# Mutating a minibinder against a FeoA-like protein

The starting design is a 68-residue minibinder that lays its first and third helices against the target, a ferrous iron transporter FeoA-like domain-containing protein from Marispirochaeta.

Target sequence: MRHSDGNTMMTLRTPADLRTGRSCRVSALGKGRSFRARMVSLGIRPGAILTVVGGHGAGPRLLQVGPQRVMIGAEMVRHIFVTEEPYNE

Starting design: SLQEQYVAQMDRVAAIQAGDGELPPAFQEELRQTKEEVRRNPGLSGRQLFRLLLRLIEFYSREADKND

Here is the predicted structure of the unmutated complex.
């Protein structure tokens, strides 16, 4: 059991805040019901693991969601709140 | 401090959720009350603080549904 688990600062980010190749876990979805339903239909729901595959700057992001790659527009990607997945090794 | 850093995240998330619009009055009050809860309870752990942050996002989503 790691000593810092209860006192570790967890920072909510968006996939746009992560480098290509990084994985993250969806912590929450913003906006309202329509946006949330659309994200869930793509497999983007609380607990899901996303990997940033492509995109940069203020543009859209290509995300790996399970077996699929989905392109999420720049405005939409801002409302996917994630925490960066811990480094495995 | 840990509390100050989480309060800053609450403000950041609120700004993202509002975008160009205004925050719903119920959410503004919930945000205020949550910040006060943090300030009154300096012993909250990071995990407890993070749960409060997530609670705010969920609250906003329910309020946004009412205004659509």
């Amino acid at each position: 059991m790691r000593h810092s688990d209860g006192n570790t600062m967890m920072t909510l980010r968006t996939p746009a805040d992560l480098r290509t190749g990084r994985s993250c876990r969806v912590s929450a979805l913003g906006k309202g019901r329509s946006f949330r339903a659309r994200m869930v239909s793509l497999g983007i729901r609380p607990g899901a693991i996303l990997t940033v595959v492509g995109g940069h700057g203020a543009g859209p992001r290509l995300l790996q969601v399970g077996p699929q790659r989905v392109m999420i527009g720049a405005e939409m990607v801002r409302h996917i709140f994630v925490t960066e997945e811990p480094y495995n090794e | 401090s840990l509390q100050e850093q989480y309060v800053a995240q609450m403000d950041r998330v609120a700004a993202i959720q509002a975008g160009d619009g205004e925050l719903p009055p119920a959410f503004q009050e919930e945000l205020r009350q949550t910040k006060e809860e943090v300030r009154r309870n300096p012993g909250l752990s990071g995990r407890q603080l993070f749960r409060l942050l997530l609670r705010l996002i969920e609250f906003y989503s329910r309020e946004a549904d009412k205004n659509d």

Helix 1 covers target M9 and F81 and hydrogen-bonds to the target's backbone. Helix 3 runs from target M10 and L12 across A28 to the K31–R36 stretch.

Every structure and binding outcome here is computed rather than measured. Each candidate is made from the template, the best design so far, and compared with it. Mutations always refer to the binder.

## A64L

Problem: Is there any binding penalty from A64L?

Solution: None; it brings a predicted bonus and joins the template. On helix 3, alanine only grazes target K31 and G32, while leucine rests against both, probably burying more surface.

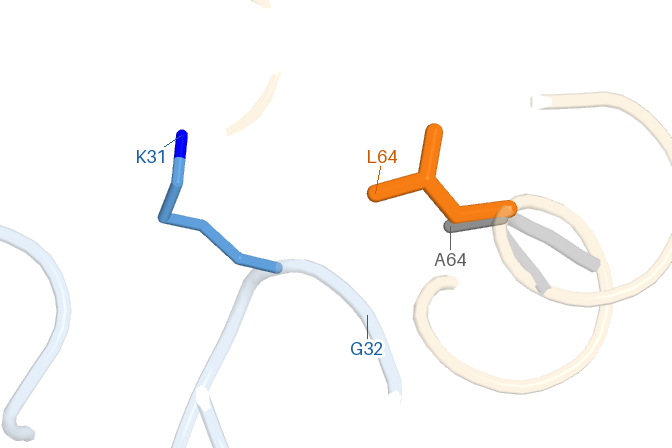
A64L beside target K31 and G32, with the old side chain gray, the new one orange and target residues blue. Throughout, dashed lines are the polar contacts of just the one model drawn; some don't hold up in repeat predictions, and the text doesn't count them.

## F50W and L54V

Problem: Do F50W and L54V give the target a stronger partner?

Solution: No, a weaker one is predicted. Tryptophan keeps phenylalanine's contacts with target M10, L12 and T83 and adds S27, but valine loses L12 and only skims S27. Either helix 3 mutation could be responsible.

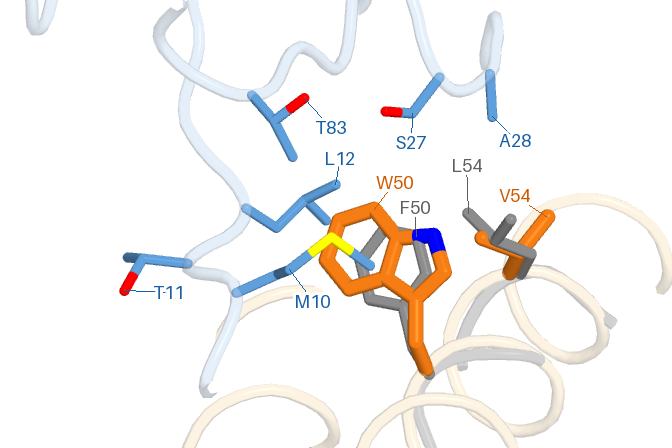
F50W and L54V near target M10, L12 and S27.

## I57V

Problem: Does I57V outperform the template?

Solution: No, predicted binding is on par, so isoleucine stays. Both side chains reach target A28 and F81 from helix 3, suggesting that the extra carbon adds little.

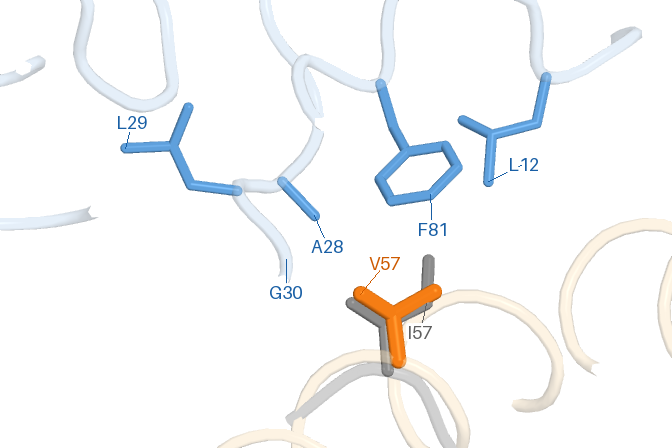
I57V beside target A28 and F81.

## L2I

Problem: What is the binding outcome of L2I?

Solution: No meaningful shift is predicted. At the start of helix 1, isoleucine meets target M9 just as leucine does, and leucine stays.

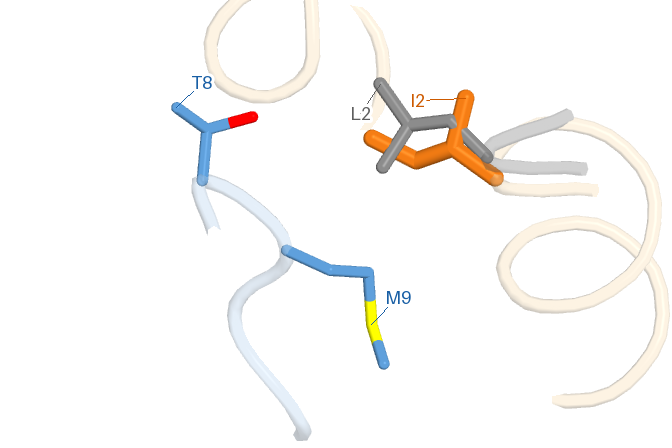
L2I near target T8 and M9.

## L2F

Problem: Does L2F carry any binding penalty?

Solution: None is predicted, and no bonus either, so the template stands. The ring also leans on target M9, which apparently accepts several hydrophobic shapes here.

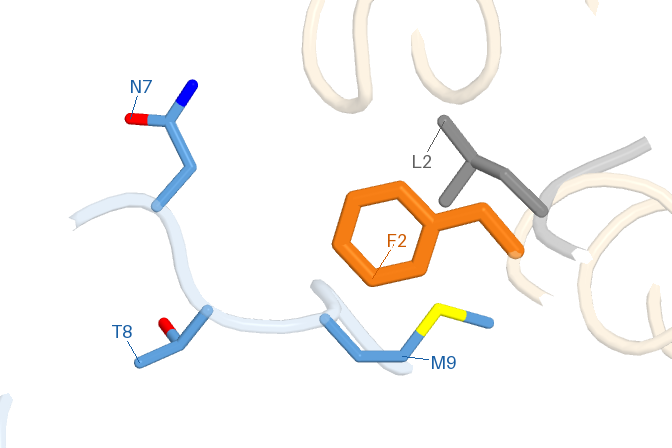
L2F near target N7, T8 and M9.

## V13L

Problem: Does V13L make a stronger partner?

Solution: No, a weaker one is expected. Both residues touch target F81 from helix 1. Elsewhere, binder S61 gains a hydrogen bond to target R36, while binder L54 loses target L12. The longer side chain may disturb how the helices sit.

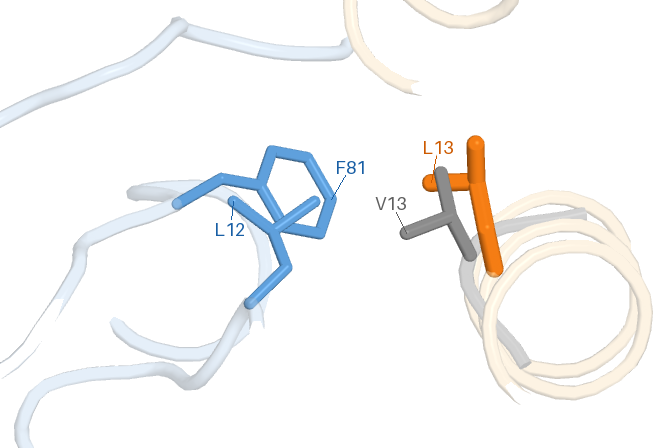
V13L beside target L12 and F81.

## Q5N and S61A

Problem: Do Q5N and S61A together outperform the template?

Solution: Yes, predicted binding is far better, and both are carried forward. On helix 1, asparagine retains the contact with target M9. On helix 3, alanine gives up serine's hydrogen bond to the target K31 backbone and makes only faint contacts. Binder Q17 now bonds to that backbone, and binder E58 forms a salt bridge with target R36, although binder L54 loosens from target L12. A small residue may let these polar pairs form, but neither mutation is tested alone.

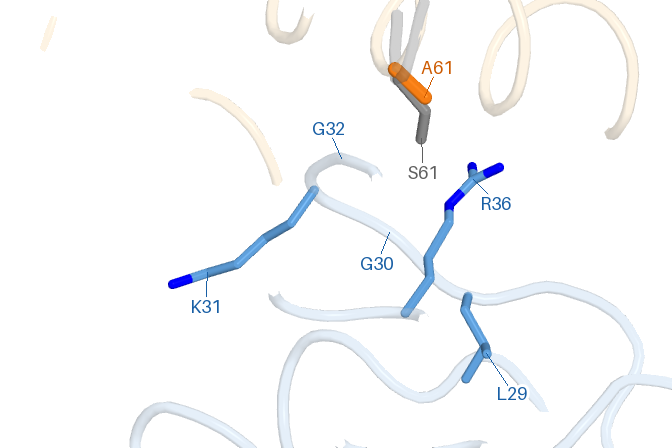
S61A near target K31, G32 and R36.

## L64A

Problem: How does binding respond to L64A?

Solution: A reduction is predicted. Restoring alanine leaves only a light touch on target K31, and binder D65 loses target G32. Binder Y60 picks up target K31, apparently without making up for leucine.

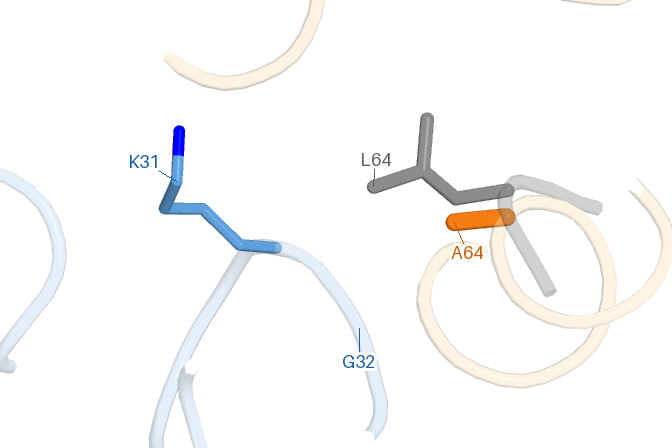
L64A beside target K31 and G32.

## Q17Y

Problem: Is there any binding cost to Q17Y?

Solution: Yes, a large predicted one. This helix 1 position trades its hydrogen bond to the target K31 backbone for contact with target H79 and F81. Binder V13 and I16 both lose target F81, so the ring probably displaces useful neighbours. Binder D20 gains a hydrogen bond to target H79 but approaches the like-charged target E75.

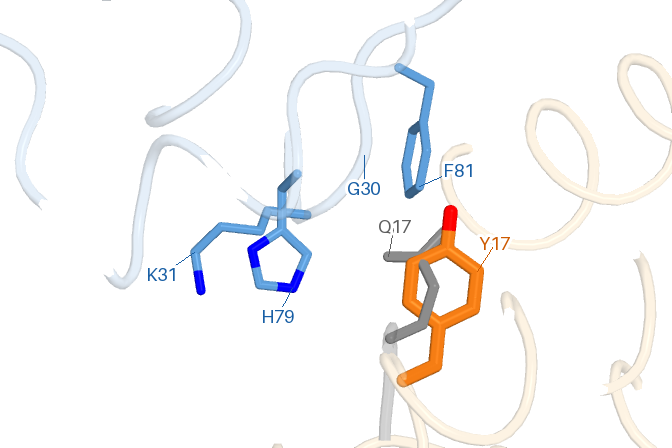
Q17Y among target K31, H79 and F81.

## L54A

Problem: Does L54A give the target a stronger partner?

Solution: No, a far weaker one is predicted. Leucine only brushes target L12, S27 and A28, yet alanine keeps no lasting contact, the binder shifts, and its E58 salt bridge disappears. Leucine's bulk may help seat helix 3.

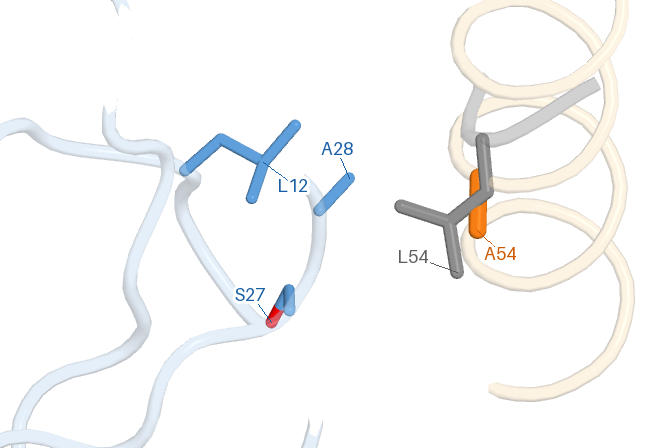
L54A near target L12, S27 and A28.

## L2V, G46A and A61Q

Problem: Does combining L2V, G46A and A61Q outperform the template?

Solution: No, it is predicted to underperform. Valine scarcely reaches target M9, and alanine replaces glycine's backbone hydrogen bond to target N7 with simple contact. Glutamine bonds to the target L29 backbone and lies against R36, while binder Q17 and E58 lose their polar links. Crowding at position 61 is plausible, though any of the three could contribute.

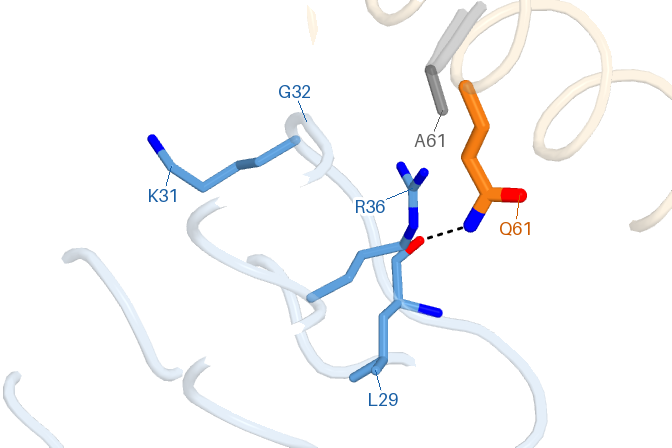
A61Q near target L29, K31 and R36.

## A61Y

Problem: What is the binding outcome of A61Y?

Solution: A large reduction is predicted. Alanine sits lightly beside target K31, G32 and R36, where tyrosine may not fit. This candidate cannot be placed reliably, so no contacts confirm that explanation.

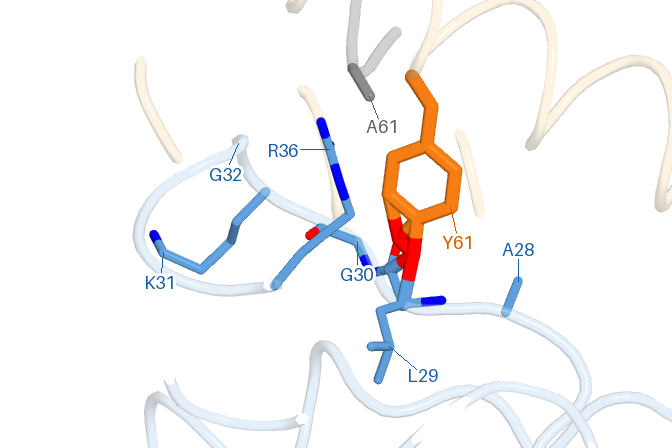
A61Y with target K31, G32 and R36.

## F50A and D65E

Problem: Is there any binding penalty from F50A and D65E?

Solution: Yes, a heavy one is predicted. Alanine keeps target M10 but loses L12 and T83. Farther along helix 3, glutamate forms a salt bridge with target R33, giving up aspartate's bond to that residue's backbone and its contact with target G32. The missing ring is a plausible cause, though its effect is not isolated.

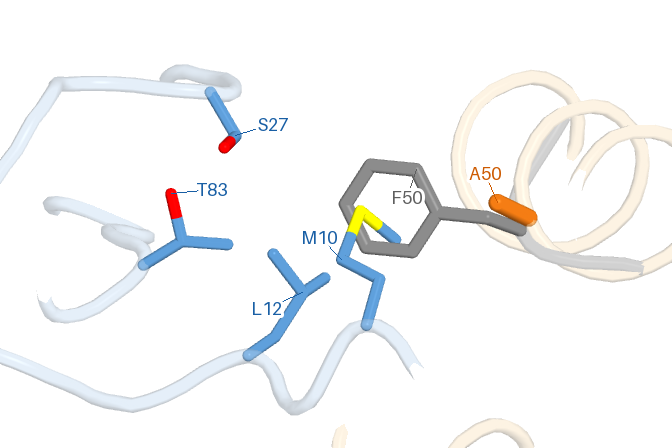
F50A near target M10, L12 and T83.

## L64S

Problem: Does L64S make a stronger partner?

Solution: No, a much weaker one is expected. Serine, like alanine, hardly reaches target K31. Leucine probably suits the hydrocarbon stretch of that lysine better than a short, polar side chain does.

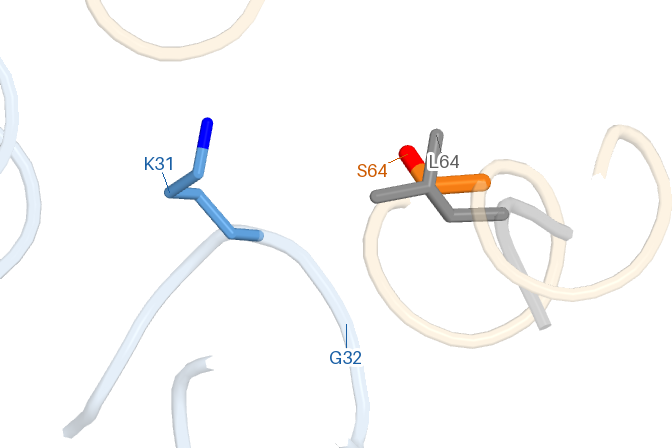
L64S beside target K31 and G32.

## I16S and D68Y

Problem: Do I16S and D68Y together outperform the template?

Solution: No, predicted binding falls far short. On helix 1, serine loses isoleucine's close contact with target F81, while the terminal tyrosine, like aspartate, merely grazes target R33. The binder's E58 salt bridge also goes. Uncovering the target's aromatic ring may contribute to the loss.

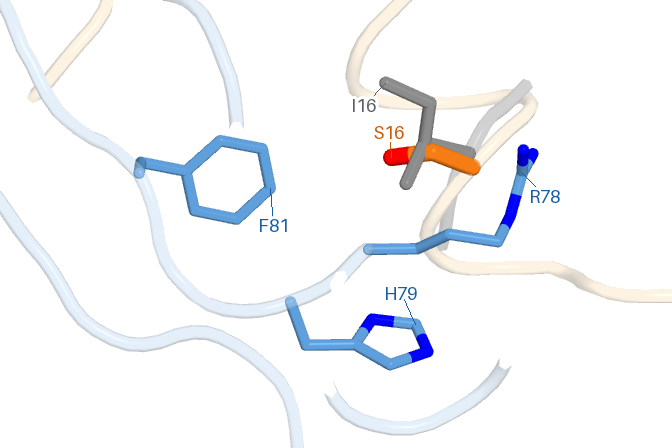
I16S near target R78, H79 and F81.

## G46R, R47P and F50Y

Problem: How does binding respond to G46R, R47P and F50Y?

Solution: A steep reduction is predicted. Position 46 swaps its bond to target N7 for contact with target M10. Position 47 still has no stable target contact, though proline could distort helix 3. Tyrosine keeps target M10 and L12, loses T83 and hydrogen-bonds to S27. Helix 1 also loses contacts with target M9 and M10. No single mutation can be blamed.

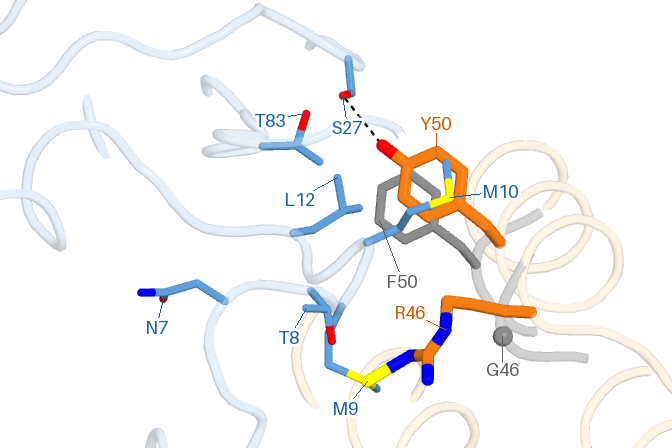
F50Y and G46R near target N7, M10, L12 and S27.

## Y6I, I16L and D68Y

Problem: Do Y6I, I16L and D68Y carry any binding penalty?

Solution: None; they bring a predicted bonus, and all are kept. On helix 1, isoleucine retains target M9 but drops tyrosine's bond to the target M10 backbone. Leucine keeps target F81 and adds both contact and a backbone hydrogen bond with target R78. The terminal tyrosine now lies against target R33. Binder Q17, L49 and Y60 also gain contacts with target G30, M9 and K31, respectively. Broader coverage may explain the gain, but the credit cannot be divided.

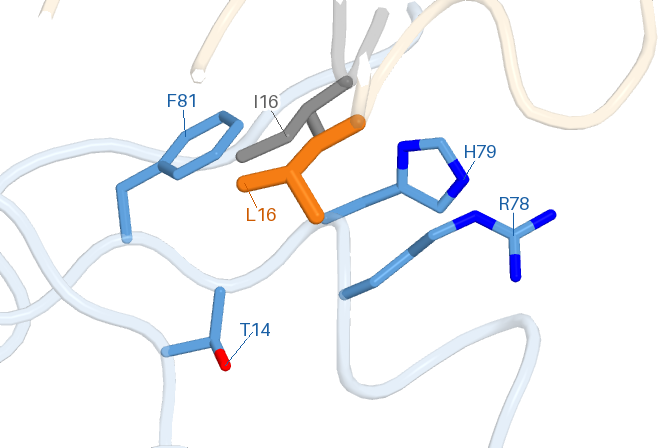
I16L near target R78, H79 and F81.

## What this target wants

The best design carries Q5N, Y6I, I16L, S61A, A64L and D68Y. It is predicted to bind far better than the start, with a confidently modelled interface.

Final design: SLQENIVAQMDRVAALQAGDGELPPAFQEELRQTKEEVRRNPGLSGRQLFRLLLRLIEFYARELDKNY

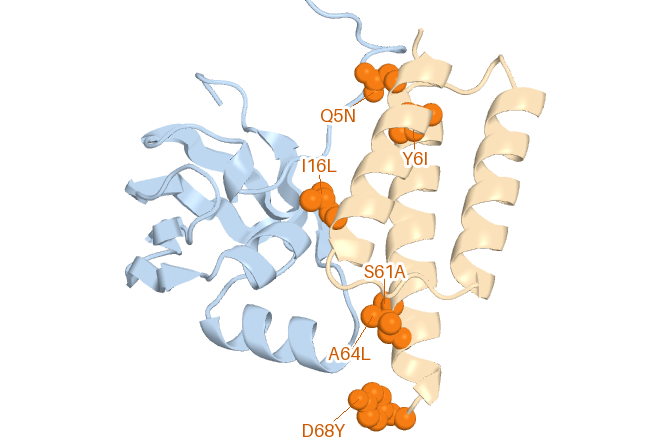
The final complex, with the target pale blue, the binder pale orange and side chains that differ from the start as orange spheres.

The predictions favor hydrophobic cover from both helices: binder V13, L16 and I57 around target F81, binder F50 and L53 over target L12, and binder L64 against target K31. Leucine is also preferred at position 54, despite its light contact. Position 2 tolerates leucine, isoleucine or phenylalanine beside target M9, and position 57 accepts valine.

Among polar contacts, they favor binder Q17 bonded to the target K31 backbone and binder E58 paired with target R36, alongside a small alanine at 61. The best design also keeps hydrogen bonds from binder Q9 and D65 to the target's backbone.

They disfavor bulky residues at 61, tyrosine at 17, leucine at 13 and small residues at 54 or 64. Shrinking positions 16 or 50 also looks costly, though that evidence comes only from combined mutations.